# Minibinder replacements against the molybdopterin synthase catalytic subunit

The target is the molybdopterin synthase catalytic subunit from Gammaproteobacteria.

Target sequence: MLLTKNIISIESDLLKYEKSKPHLLNSGAKSFFVGSLKEKSYFSDKKLIKMHLDIYPNMTELYLKKIKGIYKNKFELNDLFILHRYGDVKLGDILVLICAWSDTRKKAINGVEAALEDIKYNAPFWKKEYFEDGSCLWVEKNT

Starting binder sequence: SFEAEDAAMTPADREELRRRVRFLLVLNRRQVEAIEDPAFRRRSRRRARRIERVFRAGGTLSRSLREVMQARVEILQ

All structures and binding changes here are computational predictions, not experimental observations.

## Trial 1: M69H

Binder M69, in helix 4, rests against target Y56 and M59. M69H is predicted to have essentially no effect on binding. Histidine keeps M59, loses Y56 and hydrogen-bonds to the backbone of target P57, so the gain and loss may cancel. The starting design remains the running best.

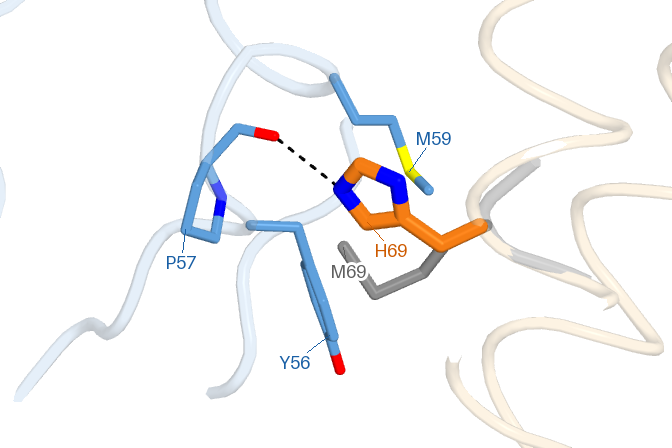
M69H near target Y56, P57 and M59, with the old side chain gray, the new one orange and target residues blue. Each close-up shows one of several predicted models, with close polar atoms joined by dashes; the text counts only contacts that most of the models share.

## Trial 2: R19V

Binder R19, in helix 2, lies against target W126 and E140. The binder with R19V should bind less avidly than the running best. Valine touches the same residues, so contacts alone do not explain this. Arginine's length, or its positive charge near E140, may matter. R19 stays.

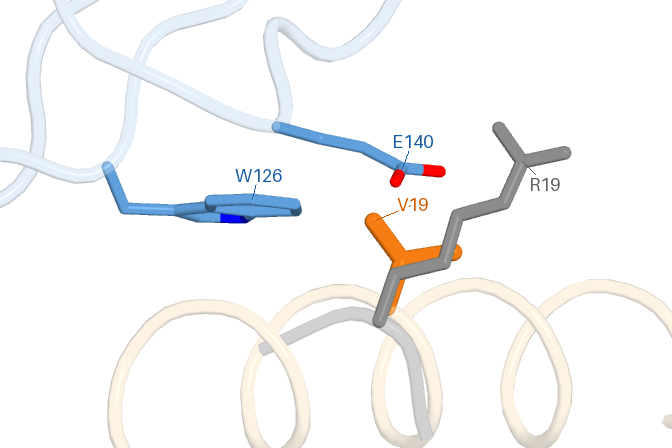
R19V near target W126 and E140.

## Trial 3: L24V and R30Q

In helix 2, binder L24 contacts target Y56 and M59, while R30 leans on target Y121 and hydrogen-bonds to its backbone. The double change is predicted to hurt binding severely. The complex cannot be modelled reliably, so the new contacts are unknown. Both side chains are shorter and may fall short of their partners, but their effects cannot be separated. Neither is kept.

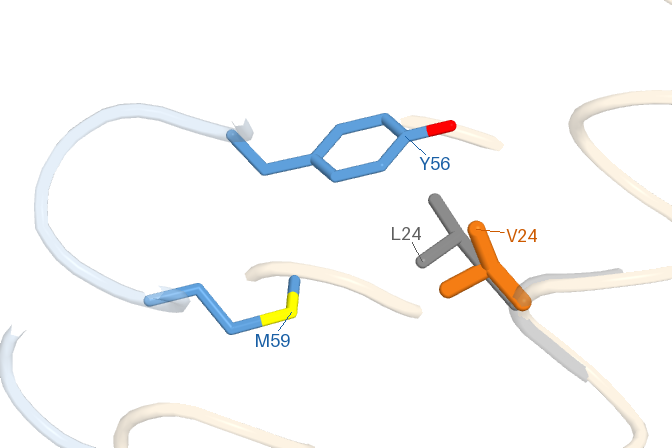
L24V, overlaid on the earlier design's pose, near target Y56 and M59.

## Trial 4: R19F

Binder R19, beside target W126 and E140, now becomes aromatic. Predicted affinity class for R19F: compromised. Phenylalanine keeps W126 but loses E140. With the valine result, this suggests that a hydrophobic group cannot stand in for a long, charged one here. R19 stays.

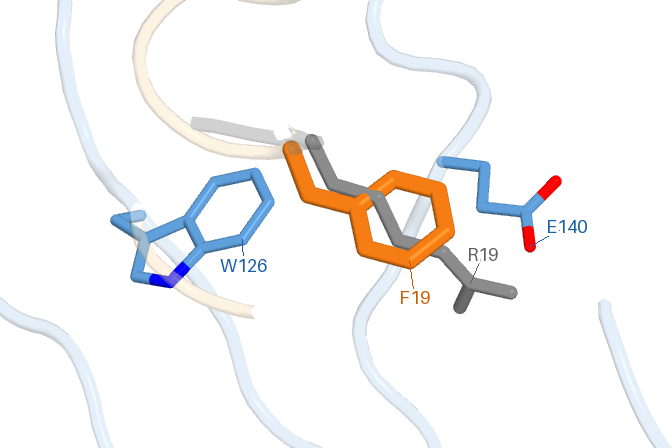
R19F near target W126 and E140.

## Trial 5: F23H

Binder F23, in helix 2, sits against target P124, F125, W126 and E140. F23H is predicted to improve binding. Histidine keeps W126 and E140, gives up P124 and F125, reaches target K141 and hydrogen-bonds to target N142. Elsewhere, the backbone hydrogen bond from binder I75 to target K66 disappears. A polar ring probably suits this spot because it can both cover tryptophan and bond to the neighboring polar residues. F23H becomes the running best.

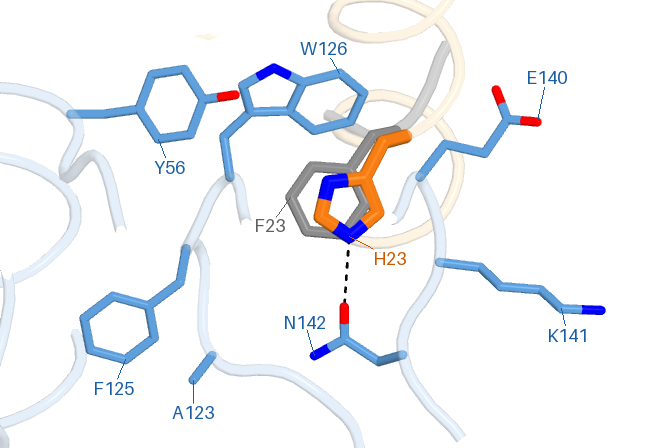
F23H near target Y56, A123, F125, W126, E140, K141 and N142.

## Trial 6: V54G

Binder V54, in helix 3, has no lasting contact with the target. The binder with V54G should bind less avidly than the running best. Glycine makes no steady contact either, yet binder H23 loses target E140, K141 and N142, while binder R20 lies closer against target D54. Glycine may loosen helix 3 and indirectly shift the binding face. V54 stays.

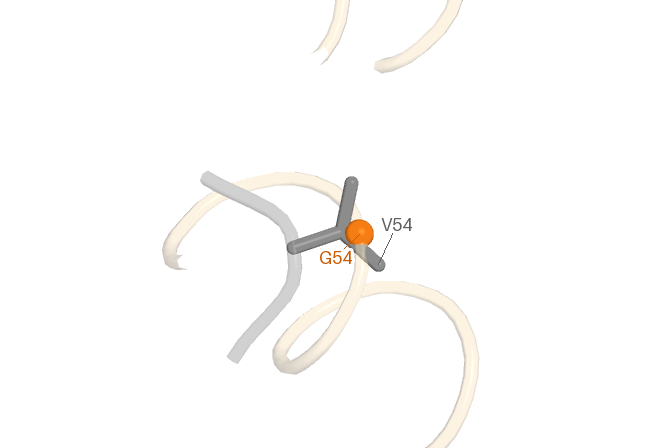
V54G, with no target residue close enough to be drawn.

## Trial 7: E16Y and L76F

Binder E16, in helix 2, touches and hydrogen-bonds to target W138. Binder L76, in helix 4, nestles against target M59, L62, Y63 and K66. The combined change is predicted to hurt binding badly.

Y16 contacts target W126 and W138 and hydrogen-bonds to target D54, while binder R20 loses its salt bridge to D54 and binder H23 its bond to target N142. F76 keeps only Y63 and K66. Tyrosine may compete with R20, and phenylalanine may fit the leucine site poorly, but neither is tested alone. Both are dropped.

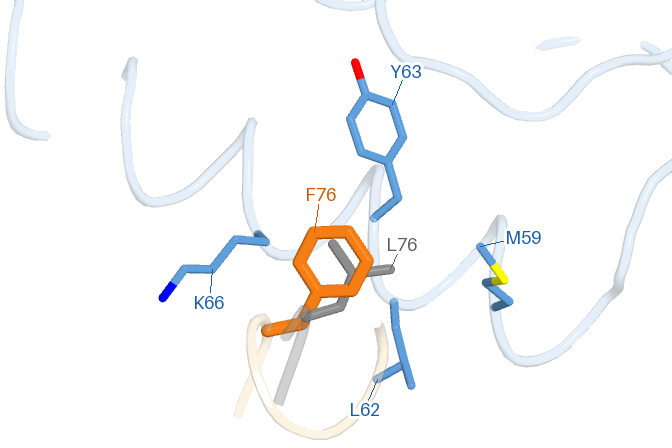
L76F near target M59, L62, Y63 and K66.

## Trial 8: M69A and L76F

Binder M69 and L76 share target M59. M69 also touches target Y56, and L76 touches target L62, Y63 and K66. Predicted affinity class for this pair: compromised. Both A69 and F76 lose M59 while keeping their other partners. Among other shifts, binder L24 loses Y56 and binder R72 loses its hydrogen bond to the backbone of target N122. Uncovering the hydrophobic M59 is a plausible cost. Neither replacement is kept.

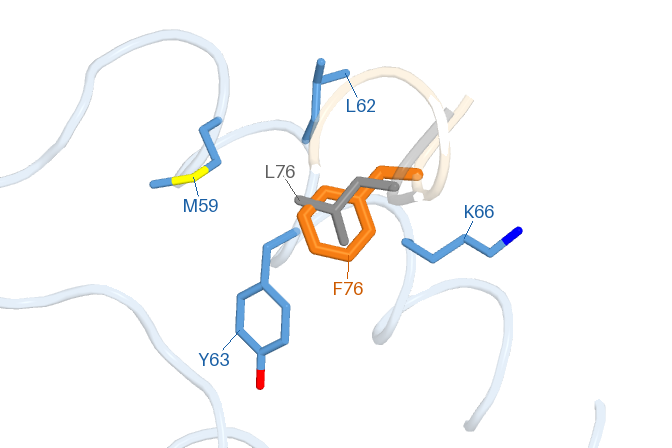
L76F near target M59, L62, Y63 and K66.

## Trial 9: R20Q

Binder R20, in helix 2, forms a salt bridge with target D54 and lies along target Y56 and W126. R20Q is predicted to weaken binding greatly. No trustworthy bound structure emerges. Glutamine is shorter and neutral, so the likely cause is losing a side chain that both spans the aromatic rings and pairs with the aspartate. R20 stays.

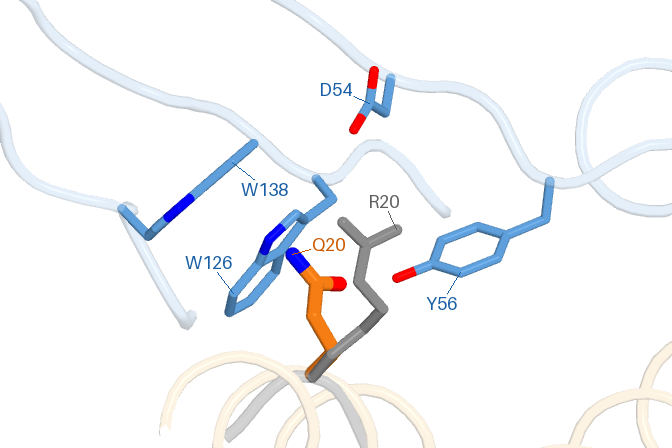
R20Q, overlaid on the earlier design's pose, near target D54, Y56, W126 and W138.

## Trial 10: E16R

Binder E16 touches target W138 and hydrogen-bonds to it. The binder with E16R should bind far less avidly than the running best. Its placement on the target is too uncertain to read contacts. Arginine cannot accept a hydrogen bond as glutamate does, and it adds positive charge near binder R19 and R20 and target K127 and K128, which may be repulsive. E16 stays.

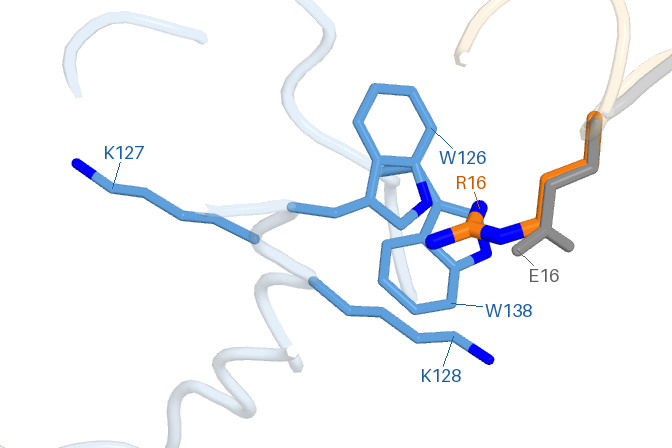
E16R, overlaid on the earlier design's pose, near target W126, K127, K128 and W138.

## Trial 11: E16S and R19L

Binder E16 bonds to target W138, and binder R19 contacts target W126 and E140. This change is predicted to hurt binding. S16 only grazes W126 and W138, without the hydrogen bond, and L19 keeps W126 but loses E140. Either loss could be responsible, and the charged pair is retained.

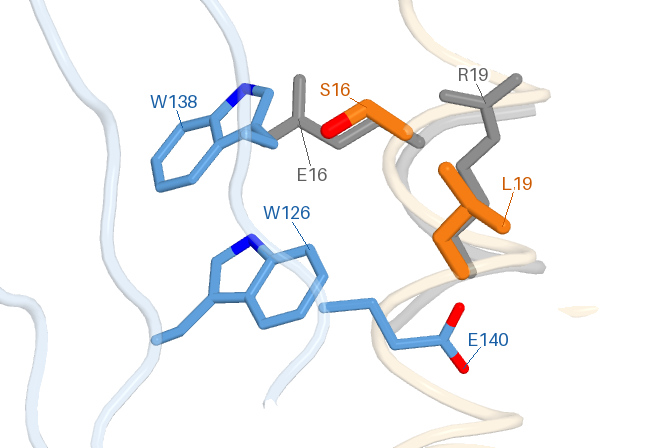
E16S and R19L near target W126, W138 and E140.

## Trial 12: M69W and R72M

In helix 4, binder M69 contacts target Y56 and M59, while R72 touches M59 and hydrogen-bonds to the backbone of target N122. Predicted affinity class for this pair: greatly improved.

W69 covers target P57 and M59, and M72 keeps M59 without the N122 bond. Binder I75 regains its backbone bond to target K66, although binder L76 loses K66 and binder H23 loses target K141 and N142. A more hydrophobic surround for M59 may explain the gain, but neither replacement can take sole credit. Both join F23H in the running best.

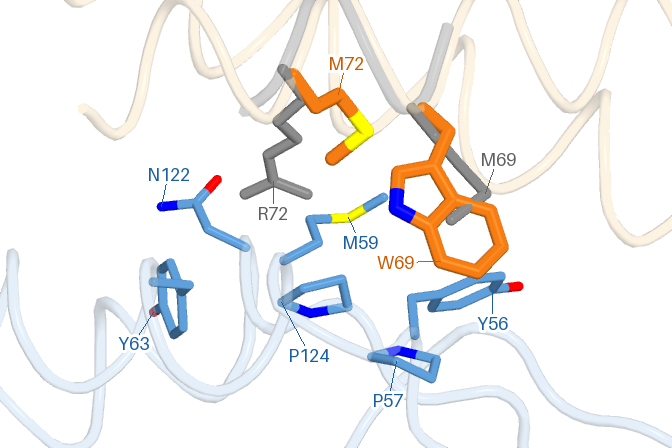
M69W and R72M near target Y56, P57, M59, Y63, N122 and P124.

## Trial 13: R20Y and W69V

Binder R20 pairs with target D54 and contacts target Y56 and W126, while binder W69 covers target P57 and M59. R20Y with W69V is predicted to weaken binding sharply. Y20 keeps W126 and hydrogen-bonds to the Y56 backbone, but cannot form the salt bridge. V69 touches Y56 and M59. Binder L65 picks up Y56 as L24 loses it, and binder L76 loses M59. Given R20Q, the missing salt bridge is a likely contributor, though W69V may share the cost. Neither is kept.

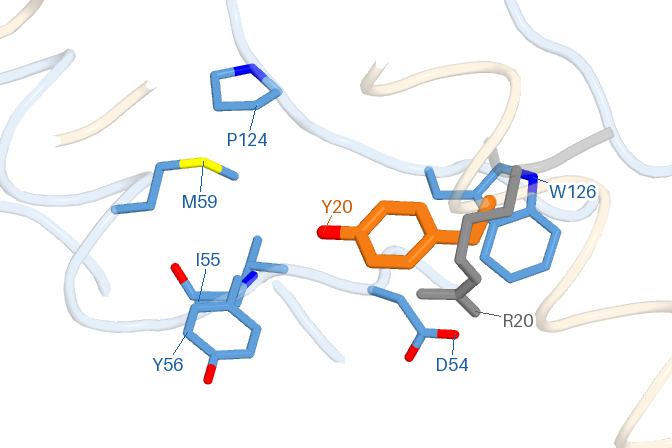
R20Y near target D54, I55, Y56, M59, P124 and W126.

## Trial 14: H23F

Binder H23 now contacts target W126 and E140 and hydrogen-bonds to the E140 backbone. The binder with H23F should bind less avidly than the running best. Phenylalanine keeps both contacts and adds target F125, but loses the hydrogen bond, and binder R20 loses target Y56. This agrees with trial 5 and suggests that polarity matters more here than extra hydrophobic contact. H23 stays.

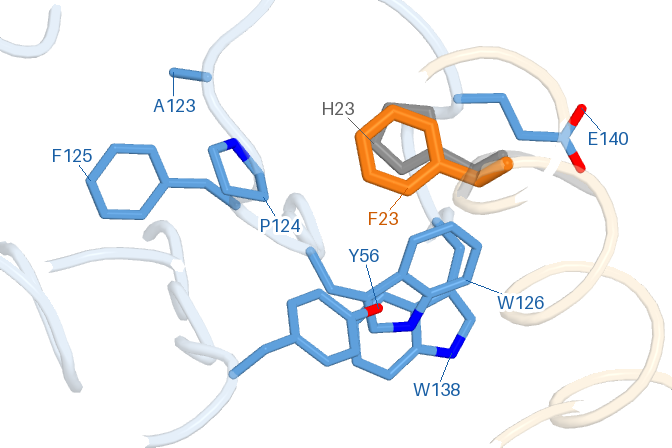
H23F near target Y56, A123, P124, F125, W126, W138 and E140.

## Trial 15: L76G

Binder L76 sits against target M59, L62 and Y63. The L76G change is predicted to hurt binding. Glycine only brushes L62 and target K66, probably leaving the hydrophobic patch exposed. Binder H23 regains target K141 and N142, apparently without compensating. L76 stays.

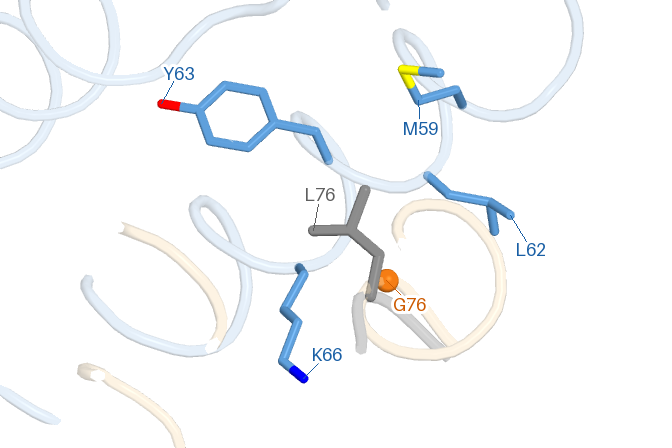
L76G near target M59, L62, Y63 and K66.

## Trial 16: A39R and W69E

Binder A39, in helix 3, makes no steady target contact, and binder W69 covers target P57 and M59. Predicted affinity class for this pair: essentially unaltered. R39 also stays off the target, E69 touches only target Y56, and binder L76 loses M59. The contacts do not explain this tolerance. Unless R39 compensates, tryptophan is dispensable, which hints that M72 matters in trial 12 without proving it. The running best stands.

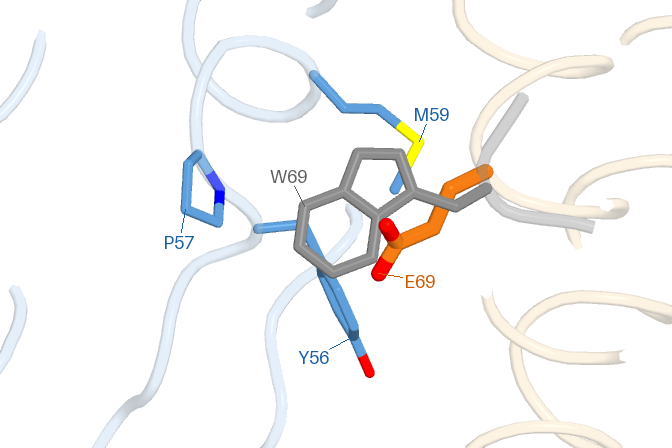
W69E near target Y56, P57 and M59.

## Trial 17: I75G

Binder I75, in helix 4, hydrogen-bonds through its backbone to target K66. I75G is predicted to leave binding about the same. Glycine keeps that bond, and binder H23 regains one to target N142. The side chain probably matters little because the main chain makes the contact. I75G is not carried forward.

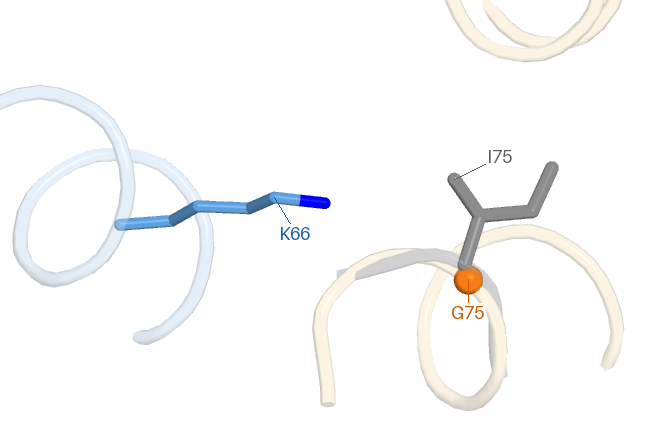
I75G near target K66.

## Trial 18: L27V and V73L

Binder L27, in helix 2, lies against target N122 and P124, and binder V73, in helix 4, against target M59. The binder with both replacements should bind far less avidly than the running best. V27 keeps only P124, while L73 leaves M59 and just skims target L62. Binder L24 and L76 lose M59 too. Shortening one side chain and enlarging the other may disturb how both helices seat around M59, though their shares are unknown. Both are dropped.

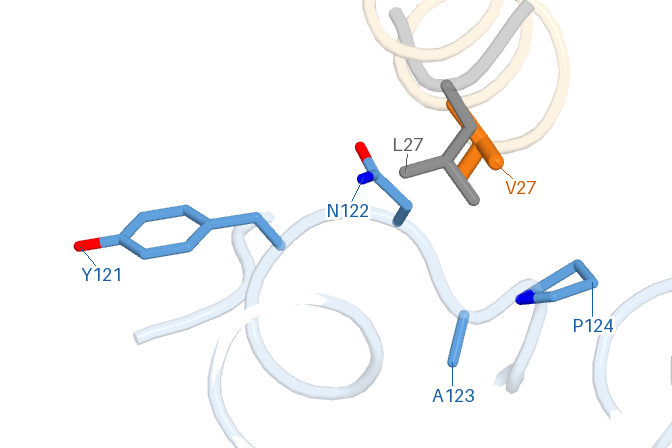
L27V near target Y121, N122, A123 and P124.

## Trial 19: R19H and R30F

Binder R19 now touches target W126, and binder R30 hydrogen-bonds to the backbone of target Y121. The paired change is predicted to hurt binding. H19 contacts W126 and target W138, F30 makes only faint contact with Y121 and target N122, and binder R20 loses target Y56. Phenylalanine's inability to form the hydrogen bond is one possible cause, and the loss of R19 is another. Neither replacement is kept.

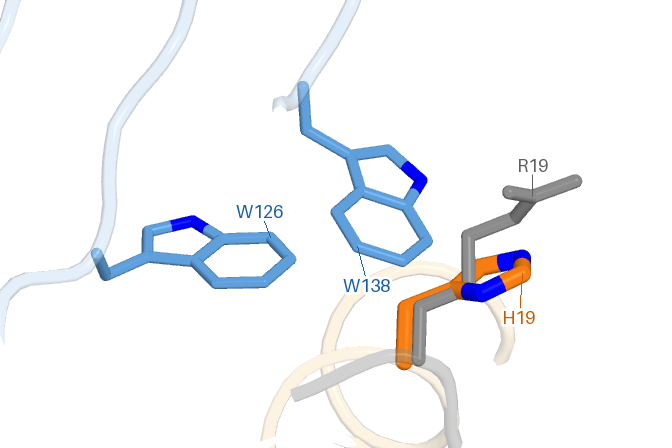
R19H near target W126 and W138.

## The overall best design

The best design, from trial 12, carries F23H, M69W and R72M. It is predicted to bind far better than the start, with a confidently modelled interface.

Final binder sequence: SFEAEDAAMTPADREELRRRVRHLLVLNRRQVEAIEDPAFRRRSRRRARRIERVFRAGGTLSRSLREVWQAMVEILQ

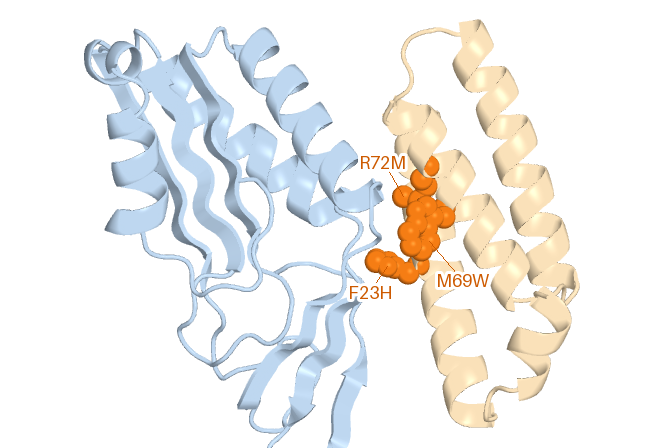
The whole final complex, with the target pale blue, the binder pale orange and side chains that differ from the start as orange spheres.

## What this target wants from a binder

On binder helix 2, the predictions favor arginine at 20, pairing with target D54 and lying along Y56 and W126. They also favor arginine at 19 beside W126, and histidine over phenylalanine at 23, where it can hydrogen-bond around target E140. Glutamate is the best residue tried at 16, although its W138 contact is absent from the final interface. Binder L24, L27 and R30 appear worth keeping, but are only replaced in pairs.

On helix 4, the predictions favor hydrophobic side chains around target M59, L62 and Y63, supplied by binder M72, V73 and L76. Position 69 holds tryptophan but appears to tolerate polar residues, and 75 seems to need only its backbone for target K66.

The predictions argue against losing the salt bridge to target D54, placing arginine at binder 16 or hydrophobic residues at 19, and putting glycine at 76 or at 54, even though 54 lies outside the interface. Phenylalanine at 76 also fares poorly, though only alongside other replacements.